# Tuning a helical minibinder against an SMI1/KNR4 family protein

The starting design was a 68-residue, three-helix minibinder, set against an SMI1/KNR4 family protein from Bacteroidota. All structures and effects of sequence changes here were inferred from computer predictions, not measured.

Target: MWFKKNDIDIKQIERVEQKLNIQLPSFFVDFYIKKEKLIRKFKKLSNDEDYITLTTDFNWMIEFNRDFHKLPRTEGLCKNKICIGTDGCGNDSFISLDGNDFRVFKIDHEIANDLIDKESGDFMWEDDRMGTYDSLEHYLEEEIKSLKEFRN

Starting binder: MSLVEEFASSSRYGLEFMLAAAEYEEVVKEIERGDASDERLDELIEEARILLELLIELIEKERRERRR

Predicted starting complex, target first:
């Protein structure tokens, strides 16, 4: 009875897809279902807001990703990517909507404008300055590791 | 560090704010060149309005969330 405040509801993920007019890749949806214990471990350890690192606040996810489409000079920005969390310090994390690309991309606000391709209007996702992780699990485990080292 | 950079490094909306601020600066620079046609100037003014509204919205969102 008490445990359901943090349950990830598939209907919330479906609402993200509807409101943003996208199809979230199955590896992302499956991660919330199959790796719920890892996500809960991180949220407990970090004691941070739900949107931090990997969001469990899907209303935030909708509003945040919608705002990128308001930039009149970079209409191509994040065309096939979606923000899945932030560190609260101007560094945001994205995944590809391509179901065959499992990487997580972390963009630092200090260099973000330098990473915009003027021809496409999108980030240069393959640029060496992009912070990349091989998977959502790798991404979250590195963040857990960092939190444990800081607290020790 | 400018006030814009301070906001960007301390807000959940910081990346978006930095991008919008950079676009706004480019719009202003184009207006200041003084060679835009009347039609182009109308476009630049509309872009500036959109960007300012976004920047204000991001600041207001952050202020509301900090009160909670």
């Amino acid at each position: 009875m008490w445990f359901k405040k943090n349950d990830i509801d598939i209907k919330q993920i479906e609402r993200v897809e509807q409101k943003l007019n996208i199809q979230l890749p199955s590896f992302f949806v499956d991660f919330y279902i199959k790796k719920e214990k890892l996500i809960r471990k991180f949220k407990k350890l970090s004691n941070d807001e739900d949107y931090i690192t990997l969001t469990t606040d899907f209303n935030w996810m909708i509003e945040f990703n919608r705002d990128f489409h308001k930039l009149p000079r970079t209409e191509g920005l994040c065309k096939n990517k979606i923000c899945i969390g932030t560190d609260g310090c101007g560094n945001d994390s994205f995944i590809s909507l391509d179901g065959n690309d499992f990487r997580v991309f972390k963009i630092d606000h200090e260099i973000a404008n330098d990473l915009i391709d003027k021809e496409s209007g999108d980030f240069m996702w393959e640029d060496d300055r992009m912070g990349t992780y091989d998977s959502l699990e790798h991404y979250l485990e590195e963040e857990i590791k960092s939190l444990k080292e800081f607290r020790n | 560090m400018s006030l814009v950079e301070e906001f960007a490094s301390s807000s959940r909306y910081g990346l978006e704010f930095m991008l919008a601020a950079a676009e706004y600066e480019e719009v202003v620079k184009e207006i200041e060149r003084g060679d835009a046609s009347d039609e182009r100037l109308d476009e630049l003014i509309e872009e500036a309005r959109i960007l300012l509204e976004l920047l204000i919205e991001l600041i207001e969102k952050e202020r509301r969330e900090r009160r909670r």

The binder's second helix lay across the target, with Leu15 against target Ile107 and His109, and Leu19 against target Phe68 and Leu71. Its third helix ran past target Asp67, Lys70, Pro72 and Arg73. Each variant was built on, and compared with, the best design so far, called the incumbent.

## 1. Leu15Phe

Binder Leu15, in helix 2, touched target Asp92, Phe94, Ile107 and His109. With Leu15Phe included, the binder was predicted to track the incumbent closely, so leucine stayed. The ring also reached target Phe64, Phe68, Ala112 and Phe123, but binder Ser11 lost its backbone hydrogen bond, perhaps offsetting the gain.

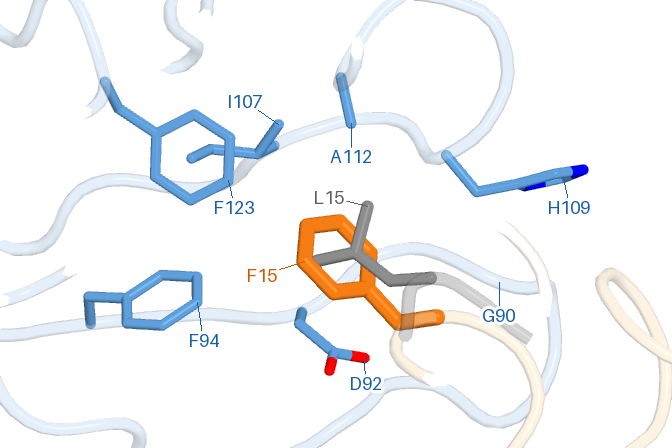
Leu15Phe near target Phe94, Ile107 and His109, with the old side chain gray, the new one orange and target residues blue. Here and below, any dashes link polar atoms that lie close in one sampled model; a bond that most other predictions lack is treated as absent in the text.

## 2. Ser11Leu

Ser11, in the binder's first loop, made a backbone hydrogen bond to target Gly88. Basically, Ser11Leu pushed predicted binding nowhere, and it was dropped. The bond moved to target Gly90, suggesting that this position works mainly through its backbone.

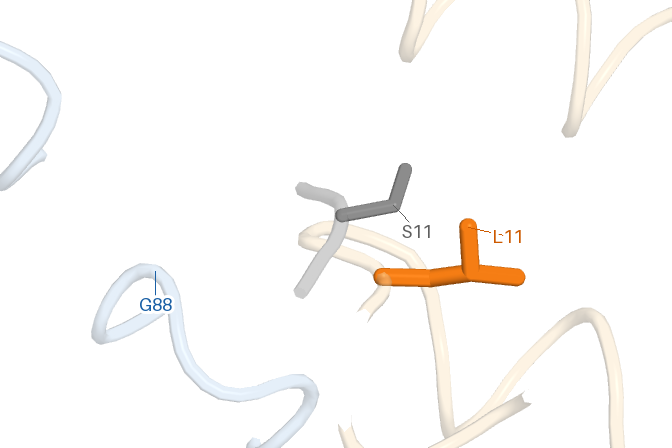
Ser11Leu beside target Gly88.

## 3. Glu23Gln

Binder Glu23, in helix 2, rested against target Leu71 and Arg73 and hydrogen-bonded to Thr74 and the backbone of Arg73 and Thr74. The thing to know about Glu23Gln is that it strengthened the modelled interaction, making this the incumbent. Glutamine kept everything except the Thr74 backbone bond. The contacts alone don't explain the gain, though a neutral amide may be easier to bury than a charge.

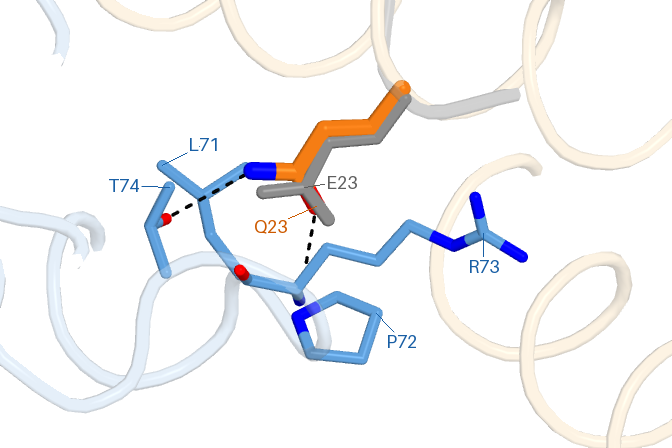
Glu23Gln with target Leu71, Pro72, Arg73 and Thr74.

## 4. Ala20Leu, Glu57Ser and Lys61Gln

Binder Ala20 grazed target Leu71, while Glu57 and Lys61, in helix 3, formed salt bridges with target Lys70 and Asp67, respectively. With these changes, the binder was expected to underperform the incumbent. Leu20 settled against target Leu71 and Pro72, but both bridges disappeared. Their loss may have outweighed the new packing, though no change was tested alone.

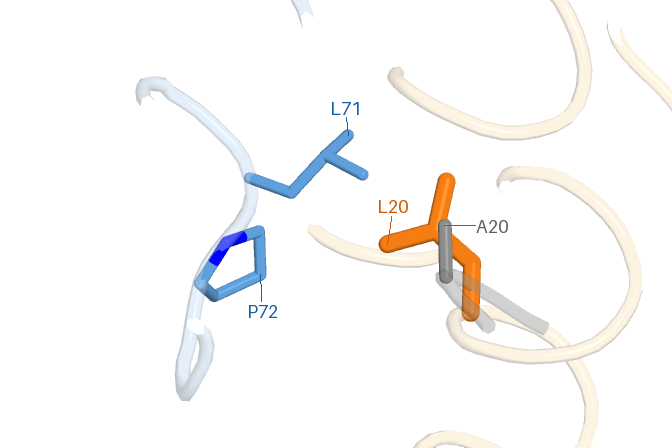
Ala20Leu beside target Leu71 and Pro72.

## 5. Gln23Asn

Binder Gln23 touched target Leu71 and Arg73, bonding to Thr74 and the Arg73 backbone. Gln23Asn pushed predicted binding downward. Asparagine managed only a hydrogen bond to the backbone of target Pro72. It offers the same amide on a shorter arm, so reach probably matters here.

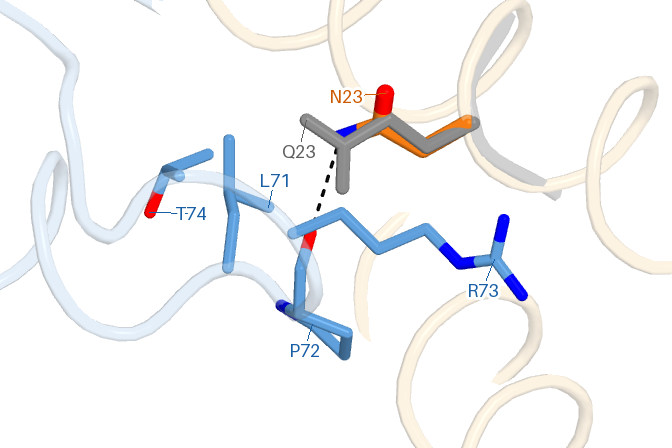
Gln23Asn with target Leu71, Pro72, Arg73 and Thr74.

## 6. Glu16Ile, Gln23Ala and Asp35Glu

Binder Glu16, in helix 2, touched target Phe64 and Phe68 near the like charges of Asp67 and Asp92. Gln23 held the target's Arg73 loop, while Asp35, in a binder loop, had no lasting partner. Together, the changes weakened the modelled interaction. Ile16 kept the aromatic contacts, Glu35 stayed unengaged and Ala23 lost its hold. Given the asparagine result, position 23 was the likeliest cause.

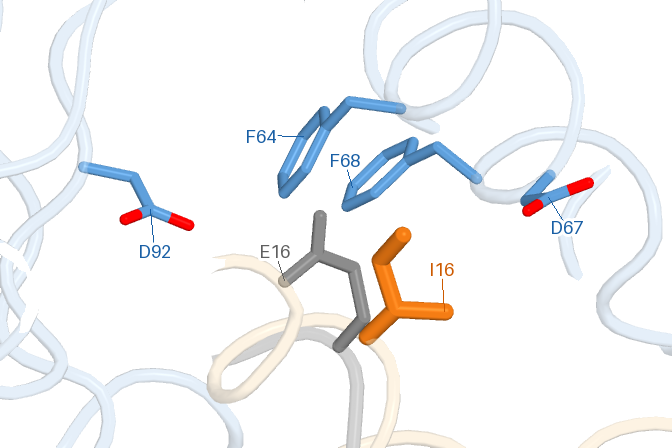
Glu16Ile among target Phe64, Asp67, Phe68 and Asp92.

## 7. Tyr13Met, Leu19Met and Leu51Gly

Binder Tyr13 touched target Phe64, and Leu51 touched target Pro72. Binder Leu19 nestled among target Phe68, Leu71, Ala112, Asn113, Ile116 and Phe123. This variant was predicted to fall far short of the incumbent. It could not be placed reliably on the target, leaving no contacts to interpret. Disturbing a central leucine while putting glycine into a helix plausibly harmed both fit and fold.

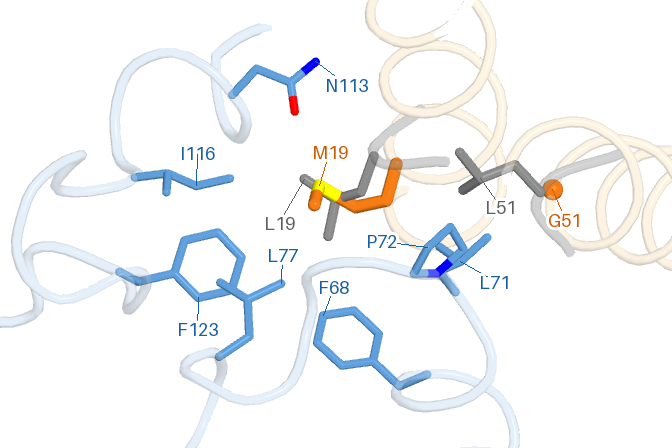
Leu19Met and Leu51Gly with target Phe68, Leu71, Pro72, Ile116 and Phe123.

## 8. Ser10Val, Tyr13Leu and Glu16Leu

Binder Ser10 brushed target Gly88 and Cys89, Tyr13 touched target Phe64, and Glu16 lay against target Phe64 and Phe68. The trio left predicted binding about level and was not kept. Val10 and Leu13 found no consistent partners, while Leu16 met target Asp67, Phe68 and Leu71. None of the original side chains seemed indispensable, although gains and losses could have cancelled.

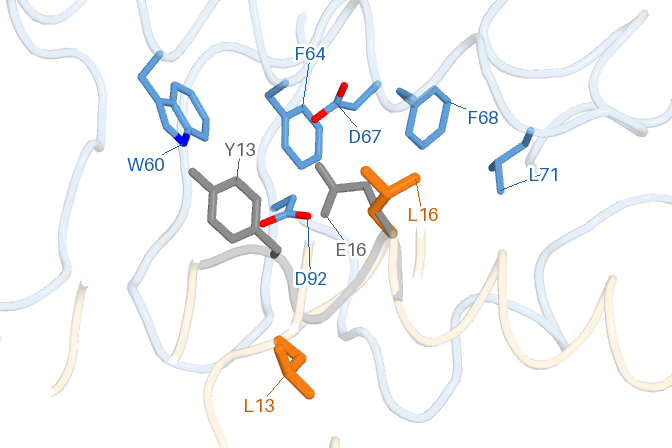
Glu16Leu and Tyr13Leu near target Trp60, Phe64, Asp67 and Phe68.

## 9. Gln23Tyr

Binder Gln23 still hydrogen-bonded to target Thr74 and the Arg73 backbone. Gln23Tyr weakened the computed interaction. The ring leaned on target Arg73, Thr74 and Ile116 but made neither bond, suggesting that bulk cannot replace a well-placed amide.

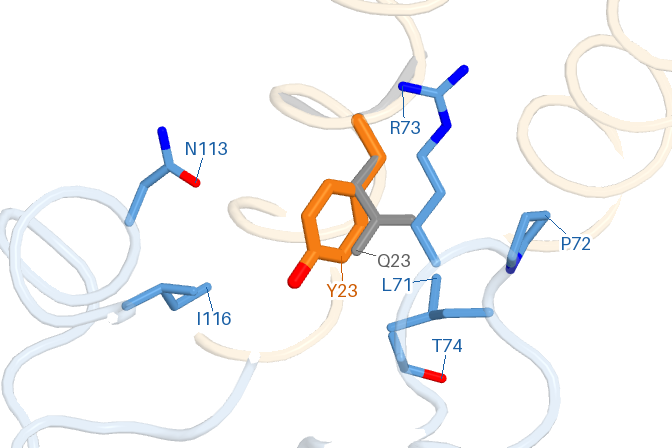
Gln23Tyr near target Arg73, Thr74 and Ile116.

## 10. Ala8Tyr

Binder Ala8, in helix 1, touched target His109 and made a backbone hydrogen bond to Gly90. With Ala8Tyr, the binder was expected to trail the incumbent. Tyrosine kept His109 but lost the bond, and binder Leu15 slipped off target Ile107 and Ala112. The large ring may have prevented close seating.

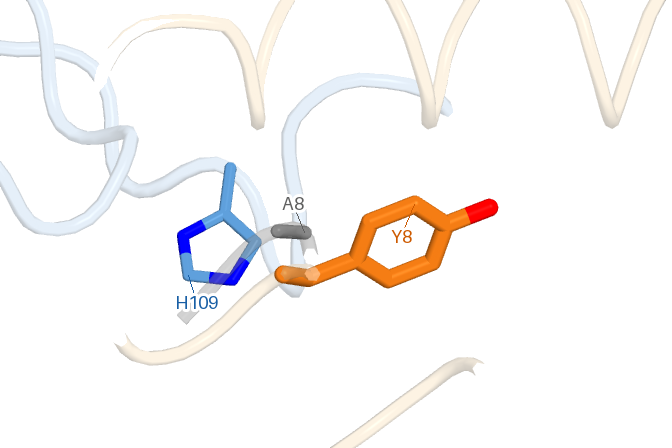
Ala8Tyr beside target His109.

## 11. Ser9Thr, Arg12Asp and Met18Leu

Binder Ser9 skimmed target Cys89 and His109, and Arg12 lay against target Tyr51. Binder Met18 touched target His109, its backbone bonding to Asn113. These changes pushed predicted binding sharply downward. Thr9 made no lasting contact, Asp12 only grazed target Gly88, and Leu18 kept His109 without the bond. Short, acidic aspartate may poorly replace arginine on a surface bearing several aspartates, but its share is unknown.

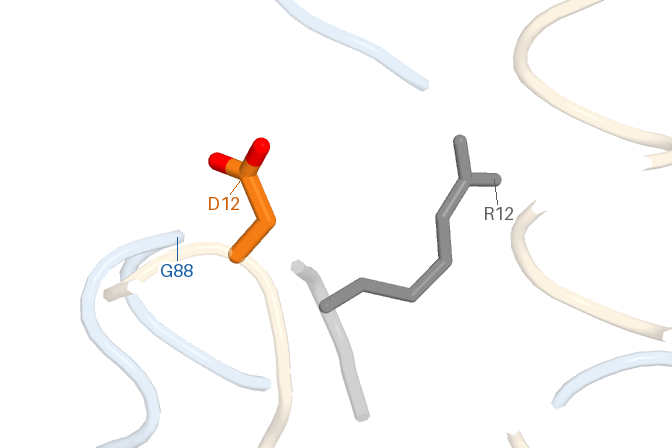
Arg12Asp near target Gly88, with the old binder laid onto the new pose.

## 12. Leu51Ser

Binder Leu51, in helix 3, rested on target Pro72. Leu51Ser weakened the modelled interaction. Serine lost the proline, and binder Leu19 lost target Ile116 and Phe123. Leucine probably both covers the proline's nonpolar ring and braces the neighboring helix, which would also fit the earlier glycine variant.

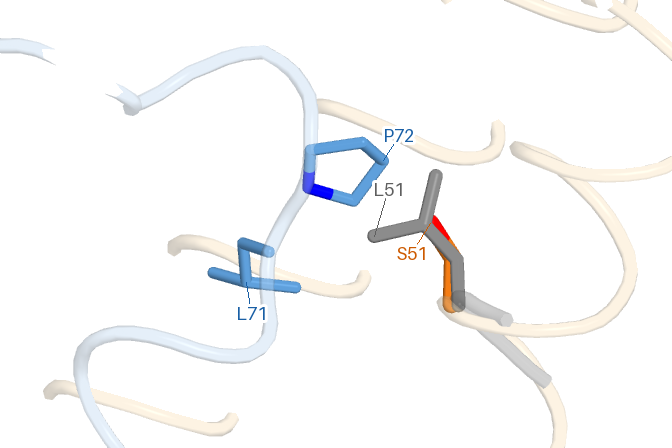
Leu51Ser near target Leu71 and Pro72.

## 13. Glu16Lys

Binder Glu16 lay against target Phe64 and Phe68, close to acidic Asp67 and Asp92. With Glu16Lys included, the binder was predicted to outbind the incumbent, and it took over. Lysine retained the aromatic contacts, formed a salt bridge with Asp67 and hydrogen-bonded to the Phe64 backbone. Turning repulsion into attraction likely helped, something the earlier nonpolar replacements could not do.

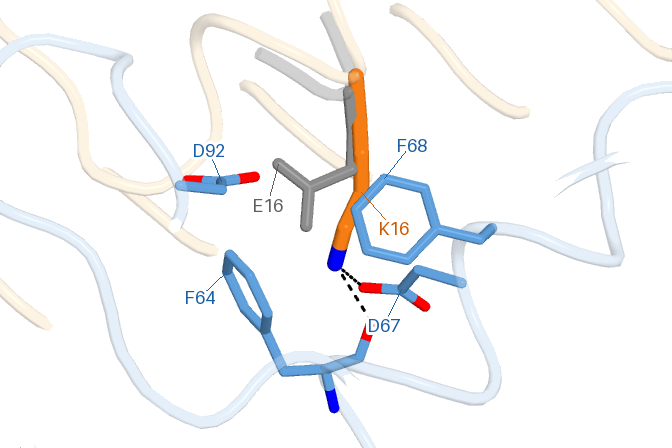
Glu16Lys among target Phe64, Asp67, Phe68 and Asp92.

## 14. Arg40Glu, Glu47Phe and Lys61Arg

In binder helix 3, Arg40 sat near the like charge of target Arg73, Glu47 touched Pro72 and bridged to Arg73, and Lys61 bridged to Asp67. The set pushed predicted binding upward, and all three changes were carried forward. Glu40 had no regular partner, Phe47 lay against target Pro72 and Arg73, and Arg61 kept the Asp67 bridge. Less repulsion and aromatic packing may both have helped, but their effects were not separated.

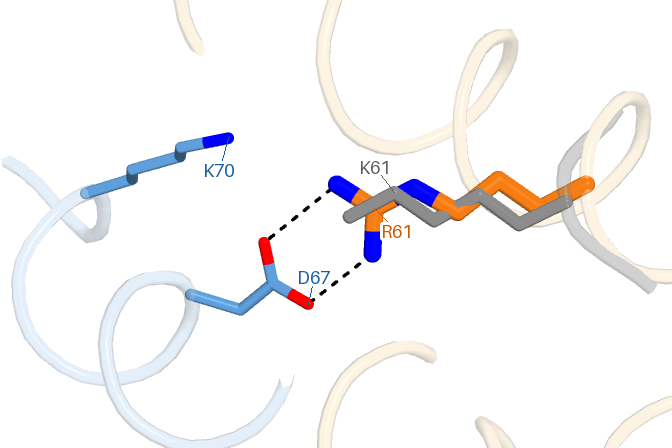
Lys61Arg with target Asp67 and Lys70.

## 15. Val27Ser

Binder Val27, in helix 2, touched target Arg73. Val27Ser greatly weakened the predicted interaction, and no dependable bound arrangement emerged. Valine may supply a nonpolar backing for the arginine's long side chain that small, polar serine cannot.

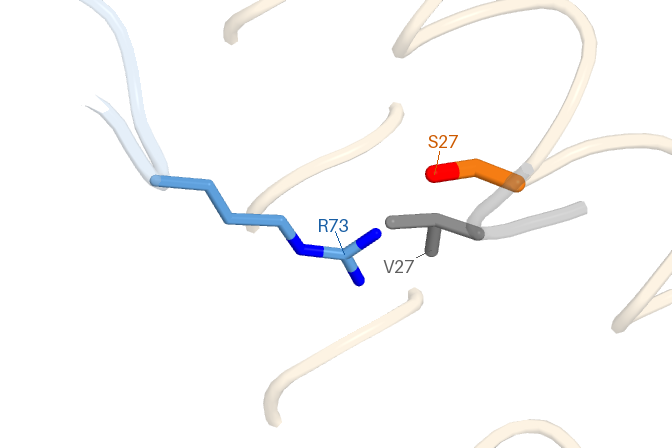
Val27Ser beside target Arg73.

## 16. Val28Ile

Neighboring binder Val28 had no persistent contact with the target. With Val28Ile, the binder was expected to match the incumbent, so valine stayed. Isoleucine made no contact either, as one might expect of a conservative change outside the interface.

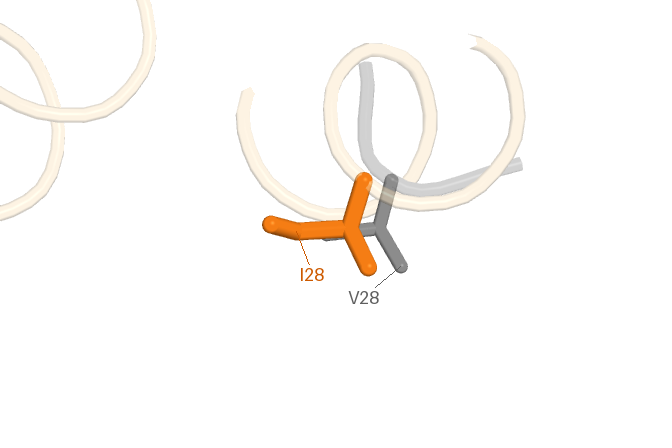
Val28Ile, with no target residue close enough to draw.

## 17. Lys16Arg, Glu26Lys and Glu57Thr

Binder Lys16 engaged target Phe64, Asp67 and Phe68, Glu26 grazed target Arg73, and Glu57 bridged to target Lys70. These changes drove predicted binding far downward. Arg16 kept lysine's contacts and added a bridge to target Asp92, but Lys26 and Thr57 were unengaged, and binder Gln23 lost target Leu71 and Arg73. Positive charge near Arg73 or the missing Lys70 bridge could be responsible, so arginine itself cannot be judged.

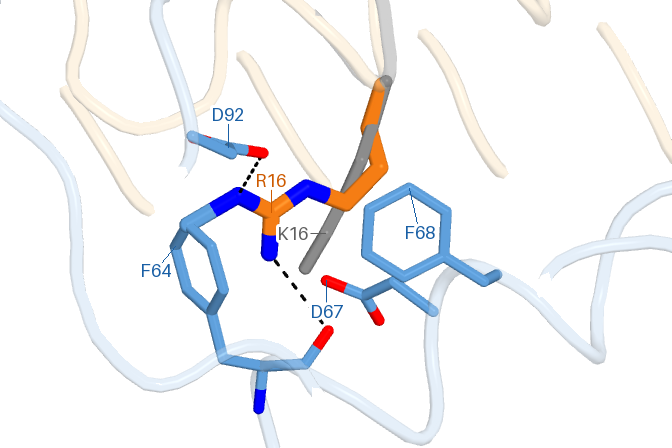
Lys16Arg among target Phe64, Asp67, Phe68 and Asp92.

## What this target wants

The best design was variant 14, carrying Glu16Lys, Glu23Gln, Arg40Glu, Glu47Phe and Lys61Arg. It was predicted to bind far better than the start, with a confidently modelled interface.

Best binder: MSLVEEFASSSRYGLKFMLAAAQYEEVVKEIERGDASDEELDELIEFARILLELLIELIERERRERRR

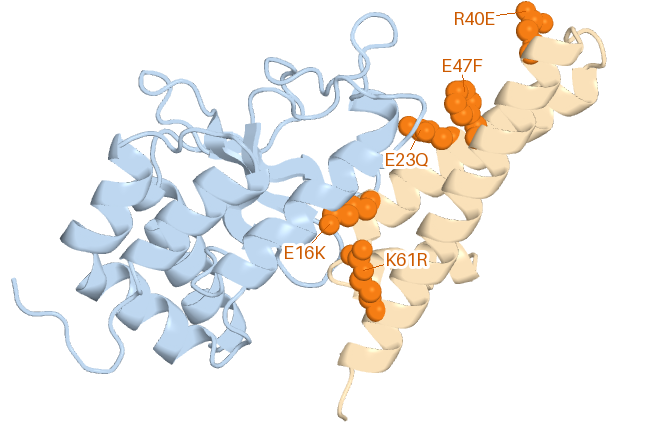
The whole final complex, with the target pale blue, the binder pale orange and side chains that differ from the start as orange spheres.

The predictions favor a nonpolar center, with binder Leu15 and Leu19 against the target surface around Ile107, Ala112, Ile116 and Phe123. Beside it, they favor lysine at binder position 16, whose chain meets the target's phenylalanines while its charge pairs with Asp67.

At the target's Pro72 to Thr74 loop, they favor glutamine at binder position 23 for hydrogen bonding, with Val27 and Leu51 providing nonpolar support. Evidence for binder Phe47, Glu40, Arg12 and the salt bridges from Glu57 and Arg61 is softer, since these positions changed only in groups.

The predictions argue against a bulky ring at binder position 8, shorter or aromatic replacements at 23, and small polar residues at 27 or 51. More tentatively, they discourage acidic side chains near target Asp67 and basic ones near target Arg73.